Scientist: The target is a peptidyl-prolyl cis-trans isomerase: MTAQNGSTVKVHYTGTLKEDGSQFDSSEGREPLEFKLGEGMVIAGFEKAVIGKSAGDTVTVEIPPEEGYGSPSEELVFQVRREQLPPTVELEEGIMLEIRTEDGQPAYVRVTEFDEELVTLDGNHPLSGQTLVFDIEIVEVA

The starting antibody Fv, numbered sequentially along each chain, is: VH: QVQLQESGPGLVKPSQTLSLTCSFSGFSSSNSSPAIGWIRQPSGKGLEWLAHIYSYPAKLYNPSLKSRLTISKDTSKNQVSLKITSVTAADTAVYFCAHLRVLVKVFDYWGQGTLVTVSS VL: DIQMTQSTSSLSASVGDRVTITCRASQSISKYLNWYQQKPGKAVKLLIYYASTLQSGVPSRFSGSGSGTDYTLTISSLQQEDFATYFCQQNYSYPWTFGQGTKLEIK

Predicted structure:
């Protein structure tokens, strides 16, 4: 049985960043991940790599940003003055802050750079712009 | 077998800093820095997500605790730590650490929890 | 923040009964809804993720359904070991939030 849209699959996987080889997720040592293909449960490049595979198959795939966590948008990167943030917020690289958009909805941004005057905020996913490498083992196709 | 174990002080006085440690094992040798989150449960109450940290330089905190939280990792010790500053009685809870499966954003395995009481 | 509401805080049922627990989100969460089980003195256990996907090792009598704002957990034939509190949780947007829980008591 080969995996196609509508199939339920069980997989083991390990995901690394191509840039530096660092691992960001893995199913090793735990139960395989189950998901139904074609529902957007996982990133598009991961689904694409599993389609056409059968139980026992292994695949290594490079997933470009547009099929992963997205290409970064410079419109989502902006600077604010430190004084515009509450003085009680202790900044550190990688911290996510809640802000309000013009229509009052919450949005979460990551601090990427800061000094005493300026803070750079990034509304892109932390893995946006990254090429991902996944090693995938197909455990079951149903 | 994956194992997660919380440890903490048991009792903390108001205004002090609460420090918690999550020790993990049973992950692959190449996954020495799994994604770990912290969730707490006040007695007889529901669950509250506090923070999580990834293998890459990203951390998220629950804004309801306003900058009182610090999450960090020590890869050499297989530990993730959470600090909560300026505690009050409202911080009395069972604190859980849990593994975050990043691909589907789910806490797929939880520790047993550790009780912390804030009392003078 | 997205509020998760479990309208029933406690249910009583007998072994063999079909039980349904409901969860409502304050806005559409596009099936980014998980179910957890907590027994007294035990670690929290993931049951279901993405509204309907059963976590491996969870008995098939558990199932989940729903979309938009309304989600359900169903236990098709209640067993003695199912006495627990059940929480829904959304992972659609931060902060991730839980329902207040539904305690299932066995008659």
């Amino acid at each position: 049985m080969t995996a196609q849209n509508g199939s339920t699959v069980k997989v083991h996987y390990t995901g690394t960043l191509k840039e530096d080889g660092s691992q960001f997720d893995s199913s090793e040592g735990r139960e395989p991940l189950e998901f139904k293909l074609g529902e957007g449960m996982v990133i598009a490049g991961f689904e694409k790599a599993v389609i056409g595979k059968s139980a026992g198959d292994t695949v290594t795939v490079e997933i470009p940003p547009e099929e992963g966590y997205g290409s970064p948008s410079e419109e989502l990167v902006f600077q604010v003055r430190r004084e515009q943030l509450p003085p009680t917020v202790e900044l550190e690289e990688g911290i996510m802050l809640e802000i309000r958009t013009e229509d009052g909805q919450p949005a979460y941004v990551r601090v990427t750079e800061f000094d005493e005057e300026l803070v750079t905020l990034d509304g892109n996913h932390p893995l946006s712009g990254q090429t991902l490498v996944f090693d995938i083992e197909i455990v079951e196709v149903a | 077998q994956v194992q997660l174990q919380e440890s903490g002080p048991g009792l903390v006085k108001p205004s002090q800093t609460l420090s918690l440690t999550c020790s993990f094992s049973g992950f692959s040798s190449s996954n020495s820095s799994p994604a770990i989150g912290w969730i707490r449960q006040p007695s007889g109450k529901g669950l509250e997500w506090l923070a999580h940290i990834y293998s890459y330089p990203a951390k998220l905190y629950n804004p309801s605790l306003k900058s009182r939280l610090t999450i960090s990792k020590d890869t050499s010790k297989n530990q993730v730590s959470l600090k909560i500053t300026s505690v009050t009685a409202a911080d009395t809870a069972v604190y859980f650490c849990a593994h975050l499966r990043v691909l589907v954003k789910v806490f797929d395995y939880w520790g047993q929890g550790t009780l912390v009481t804030v009392s003078s | 923040d997205i509020q998760m509401t479990q309208s029933t805080s406690s249910l009583s049922a007998s072994v063999g009964d079909r039980v349904t627990i409901t969860c409502r989100a304050s806005q559409s969460i596009s099936k980014y809804l998980n179910w957890y089980q907590q027994k007294p003195g035990k670690a929290v256990k993931l049951l279901i993720y993405y509204a309907s996907t059963l976590q491996s090792g969870v008995p098939s009598r558990f199932s989940g359904s729903g979309s938009g704002t309304d989600y359900t957990l169903t236990i098709s034939s209640l067993q003695q070991e199912d006495f627990a509190t059940y929480f829904c949780q959304q992972n659609y947007s931060y902060p991730w939030t839980f329902g207040q829980g539904t305690k299932l008591e066995i008659k």

Colleague: All structures and effects on binding here are computed from models of the interface, not measured.

Scientist: I'm tempted to drop the first step, VH R101H with L103Y. Would that mean missing a better binder?

Colleague: No, drop it; predicted binding declines sharply. VH R101 lies against target Y13 and L33, while VH L103 nestles among target Y13, L33, V42, I43 and F46. Rings may fit poorly there, but the variant cannot be placed reliably, and neither replacement can be blamed alone. The start remains our template.

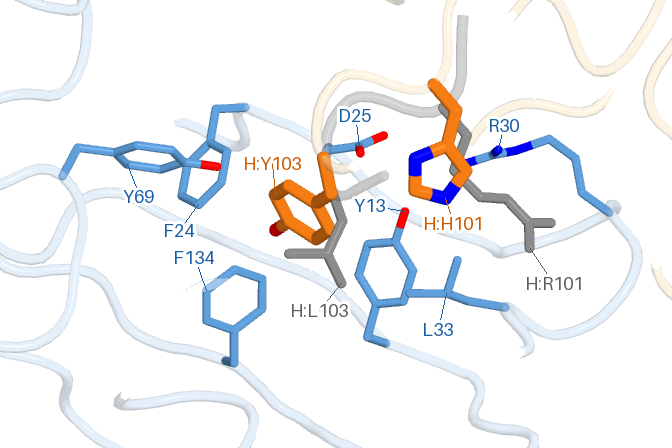
VH R101H and L103Y near target Y13, D25 and L33, with old side chains gray, new ones orange and target residues blue. Dashes in these pictures mark polar contacts in a single prediction; the text goes by what most predictions agree on, which may be fewer bonds.

Scientist: Is VH V102D worth pursuing?

Colleague: Yes, it is predicted to bind better and becomes the template. Both residues touch target D25 and hydrogen-bond to it through their backbone, so local contacts don't explain the gain. Elsewhere, VH S55 shifts its hydrogen bond from the backbone of target Q23 to that of F24.

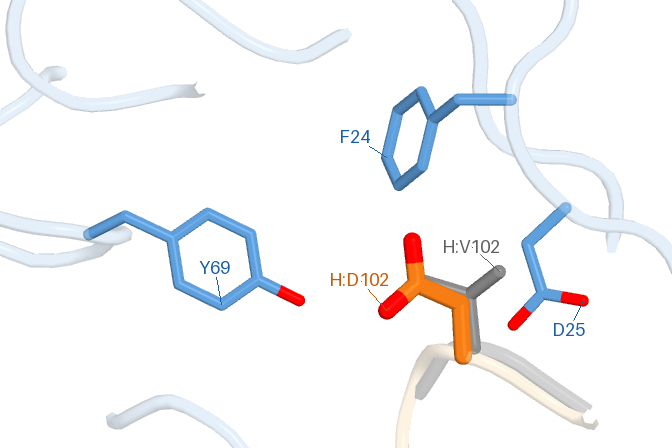
VH V102D with target F24, D25 and Y69.

Scientist: Does VH A58V with VL N91S improve recognition of the target?

Colleague: No, predicted recognition worsens greatly. VH A58 rests against target P126, while VL N91 has no lasting target contact. A branched valine might crowd that spot, but with two replacements and no reliable placement, the cause is uncertain.

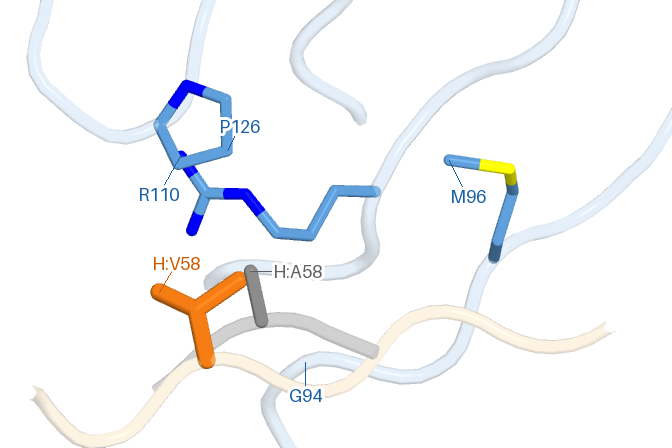
VH A58V with target G94, M96, R110 and P126.

Scientist: Tell me whether VH R101Y is favourable or unfavourable for binding.

Colleague: Strongly unfavourable, in the prediction. Tyrosine keeps the contacts with target Y13 and L33, removes a positive charge beside target R30, and hydrogen-bonds to the target backbone at L33 instead of E31. Those contacts don't explain the loss; perhaps a rigid ring suits this CDR-H3 site less than a flexible chain.

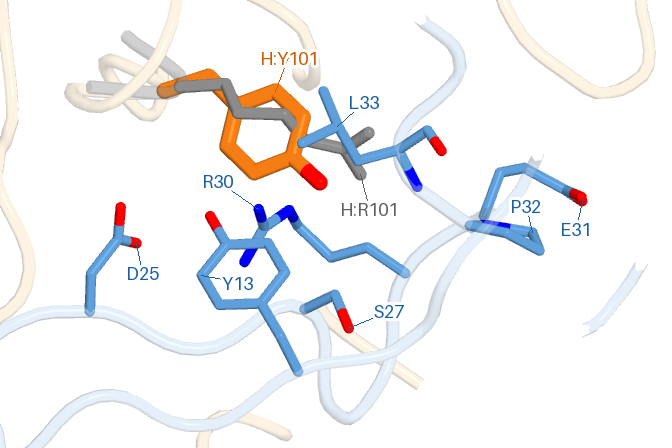
VH R101Y with target Y13, R30, E31 and L33.

Scientist: Would I miss a better binder by dropping VH S33T with D102V?

Colleague: No, it is expected to bind about the same, so the template stays. VH position 33, in CDR-H1, makes no consistent target contact either way, and the restored valine still holds target D25. Threonine might offset the loss of aspartate, but this step doesn't separate them.

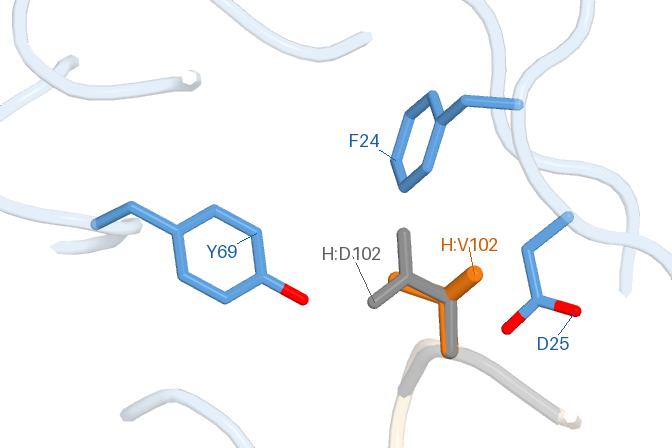
VH D102V with target F24, D25 and Y69.

Scientist: Is the variant with VH L60N and R101G worth pursuing?

Colleague: No, it is predicted to bind far worse. VH N60 touches target M96 as leucine does. VH G101, however, only grazes target D25, giving up arginine's contacts with Y13, L33 and E31, and VL Y49 also loses target L33. I suspect the missing side chain, though both replacements could contribute.

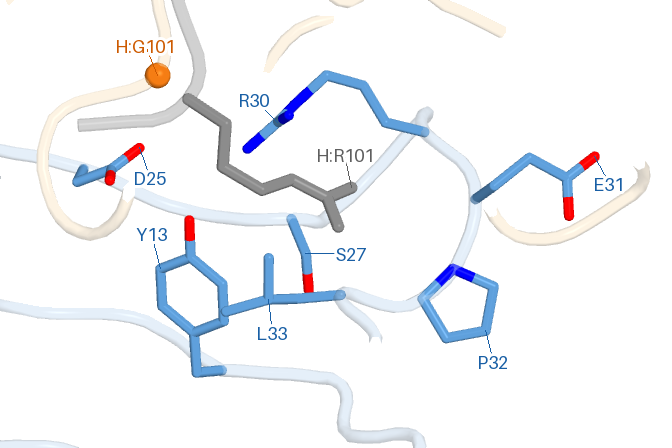
VH R101G with target Y13, D25, E31 and L33.

Scientist: Does VL S56G confer improved recognition?

Colleague: No; predicted recognition is essentially unaffected, and serine stays. This CDR-L2 serine meets target E31 and P32 and hydrogen-bonds to the latter's backbone, whereas glycine just brushes E31. Those contacts seem to contribute little.

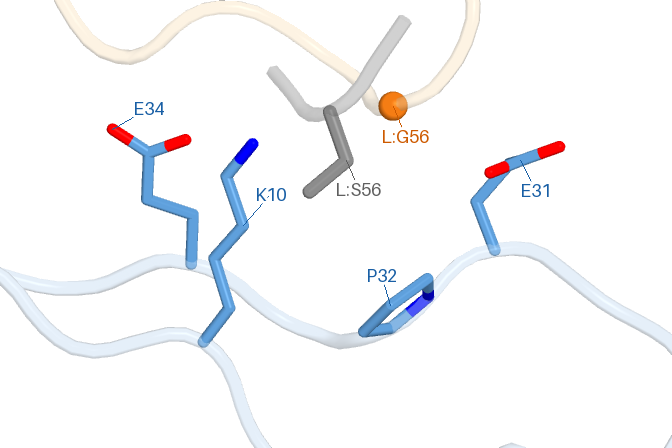
VL S56G with target E31, P32 and E34.

Scientist: Is VH V104T with K105L favourable or unfavourable?

Colleague: Neither; it looks neutral in the model and isn't carried forward. VH V104 leans on target L33, while threonine only skims L33, M41 and V42. VH K105 has a faint contact with target H125 that leucine lacks. VH R101 also loses its hydrogen bond to target E31 but escapes the like charge of target R30, so losses and relief may balance.

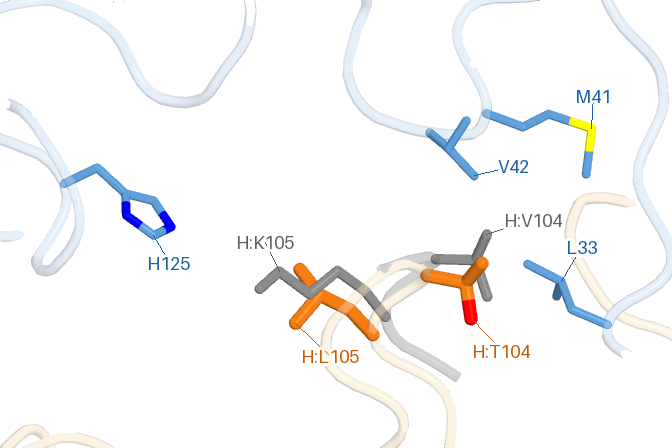
VH V104T and K105L with target L33, M41, V42 and H125.

Scientist: I'm tempted to drop VH R101L with VL Y49W. Would I miss a better binder?

Colleague: Yes, keep it; predicted binding improves, and both join the template. Leucine gives up the hydrogen bond to target E31 and only lightly touches Y13, L33 and their neighbours, but it removes the positive charge near target R30. VL W49, a framework residue, keeps tyrosine's contacts with target L33 and M41 and its hydrogen bond to the E34 backbone, and also reaches F35. Less repulsion, broader hydrophobic contact, or both could explain the gain.

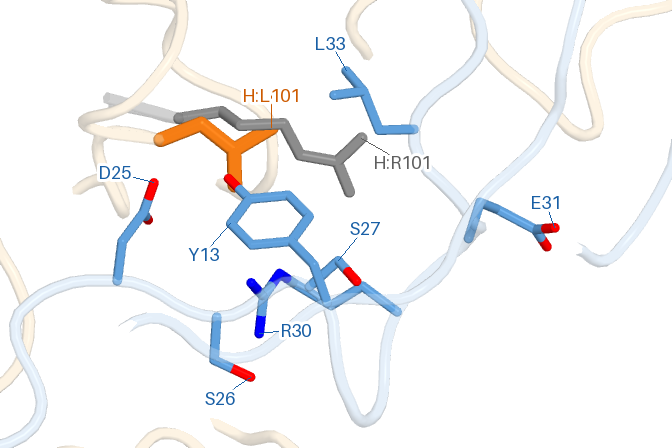
VH R101L with target Y13, D25, R30 and L33.

Scientist: Is VH A58G with K59R worth pursuing for binding?

Colleague: No, modelled binding is much worse. In this stretch of CDR-H2, glycine loses alanine's contact with target P126. Arginine preserves lysine's salt bridge to target E92 and backbone pairing with G94 and M96, and adds a hydrogen bond to the E93 backbone, but loses I95. Reduced nonpolar contact or a floppier backbone may be responsible; neither replacement is tested alone.

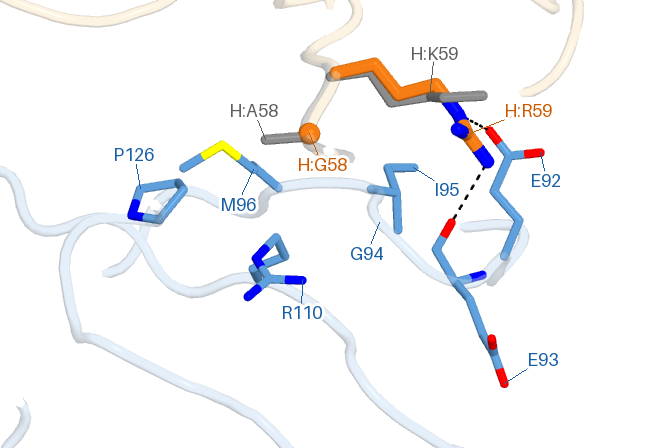
VH A58G and K59R with target E92, E93, I95 and P126.

Scientist: Does VH S33T with L60N improve recognition?

Colleague: Yes, predicted recognition improves, making this the template. VH N60 retains leucine's contact with target M96 and adds a hydrogen bond to target R110, which a leucine side chain cannot make. VH A58 and the VH K59 backbone also engage that arginine, and VL Y94 reaches target M96. VH T33 still makes no stable target contact, so asparagine offers the more direct explanation, but threonine could help indirectly.

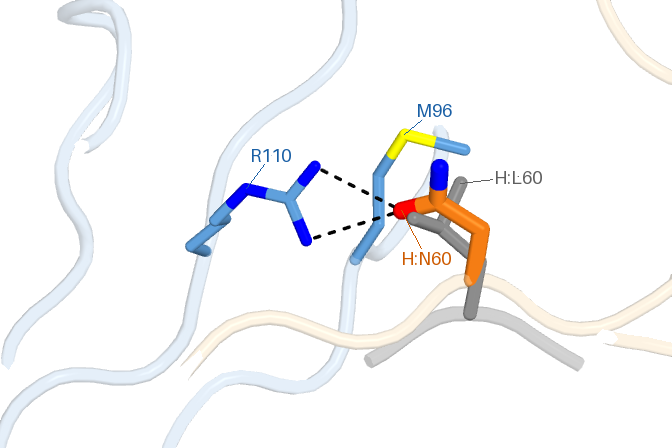
VH L60N with target M96 and R110.

Scientist: Would you call VH H99K favourable or unfavourable?

Colleague: Unfavourable for predicted binding. At the base of CDR-H3, histidine grazes target S26 and R30. Lysine gains a hydrogen bond to the target S26 backbone, but VH F27 loses target R30, and VH A58 and K59 lose target R110. A positive charge near target R30 may unsettle the wider fit.

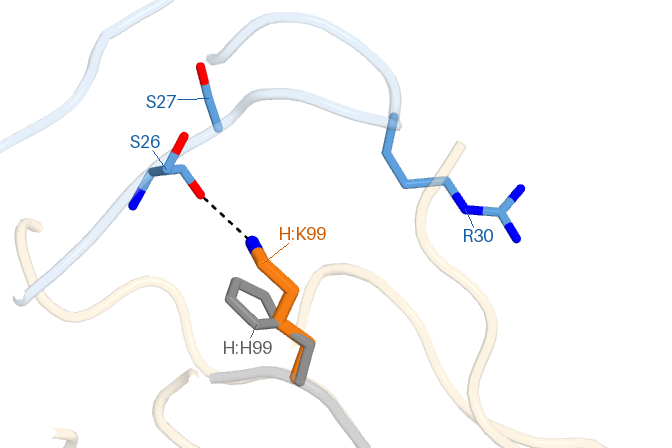
VH H99K with target S26, S27 and R30.

Scientist: If I drop VH S55T from the panel, do I miss a better binder?

Colleague: No, computed binding is about the same, so serine stays. Either residue rests against target F24, and the extra methyl group in CDR-H2 apparently adds little.

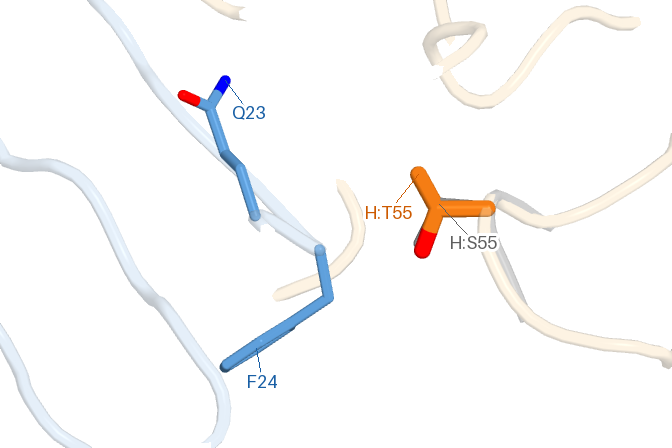
VH S55T with target Q23 and F24.

Scientist: Is VH L101G worth pursuing?

Colleague: No, it is predicted to bind far worse. Leucine's light contacts across target Y13, D25, S26, S27, R30 and L33 shrink to a brush with D25. VH F27, Y56 and A58 also lose contacts with target R30, F24 and R110, respectively. This single replacement suggests that even a loosely touching side chain can fill space that supports the whole interface.

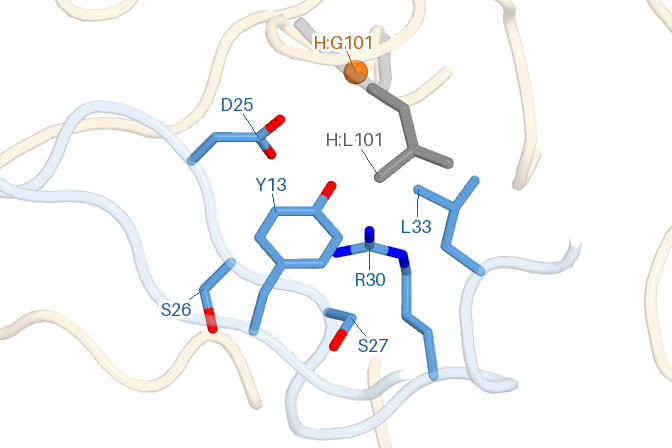
VH L101G with target Y13, D25, R30 and L33.

Scientist: Which design comes out best overall?

Colleague: The template carrying VH S33T, L60N, R101L and V102D with VL Y49W. It is predicted to bind far better than the start, with a confidently modelled interface: VH: QVQLQESGPGLVKPSQTLSLTCSFSGFSSSNSTPAIGWIRQPSGKGLEWLAHIYSYPAKNYNPSLKSRLTISKDTSKNQVSLKITSVTAADTAVYFCAHLLDLVKVFDYWGQGTLVTVSS VL: DIQMTQSTSSLSASVGDRVTITCRASQSISKYLNWYQQKPGKAVKLLIWYASTLQSGVPSRFSGSGSGTDYTLTISSLQQEDFATYFCQQNYSYPWTFGQGTKLEIK

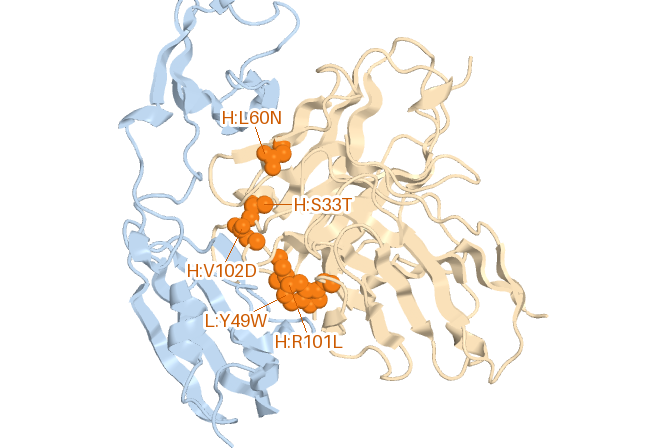
The final complex, with the target pale blue, the binder pale orange and side chains that differ from the start as orange spheres.

Scientist: What does this target want from a binder?

Colleague: The predictions favour hydrophobic coverage, with VH L103 against target Y13, V42, I43 and F46, and VL W49 over target L33, F35 and M41. Nearby, they favour aspartate at VH 102 and a sizeable nonaromatic side chain such as leucine at VH 101, with VH D108 pairing with target R30.

In CDR-H2, the favoured design has small VH A58 against target P126, VH K59 pairing with target E92 and the backbone of G94 and M96, and polar VH N60 bonding to target R110. VH 55, 104 and 105 and VL 56 tolerate the replacements tried.

The predictions argue against glycine or tyrosine at VH 101 and lysine at VH 99. They also disfavour VH R101H with L103Y, VH A58G with K59R, and VH A58V with VL N91S, though those are judged only as pairs.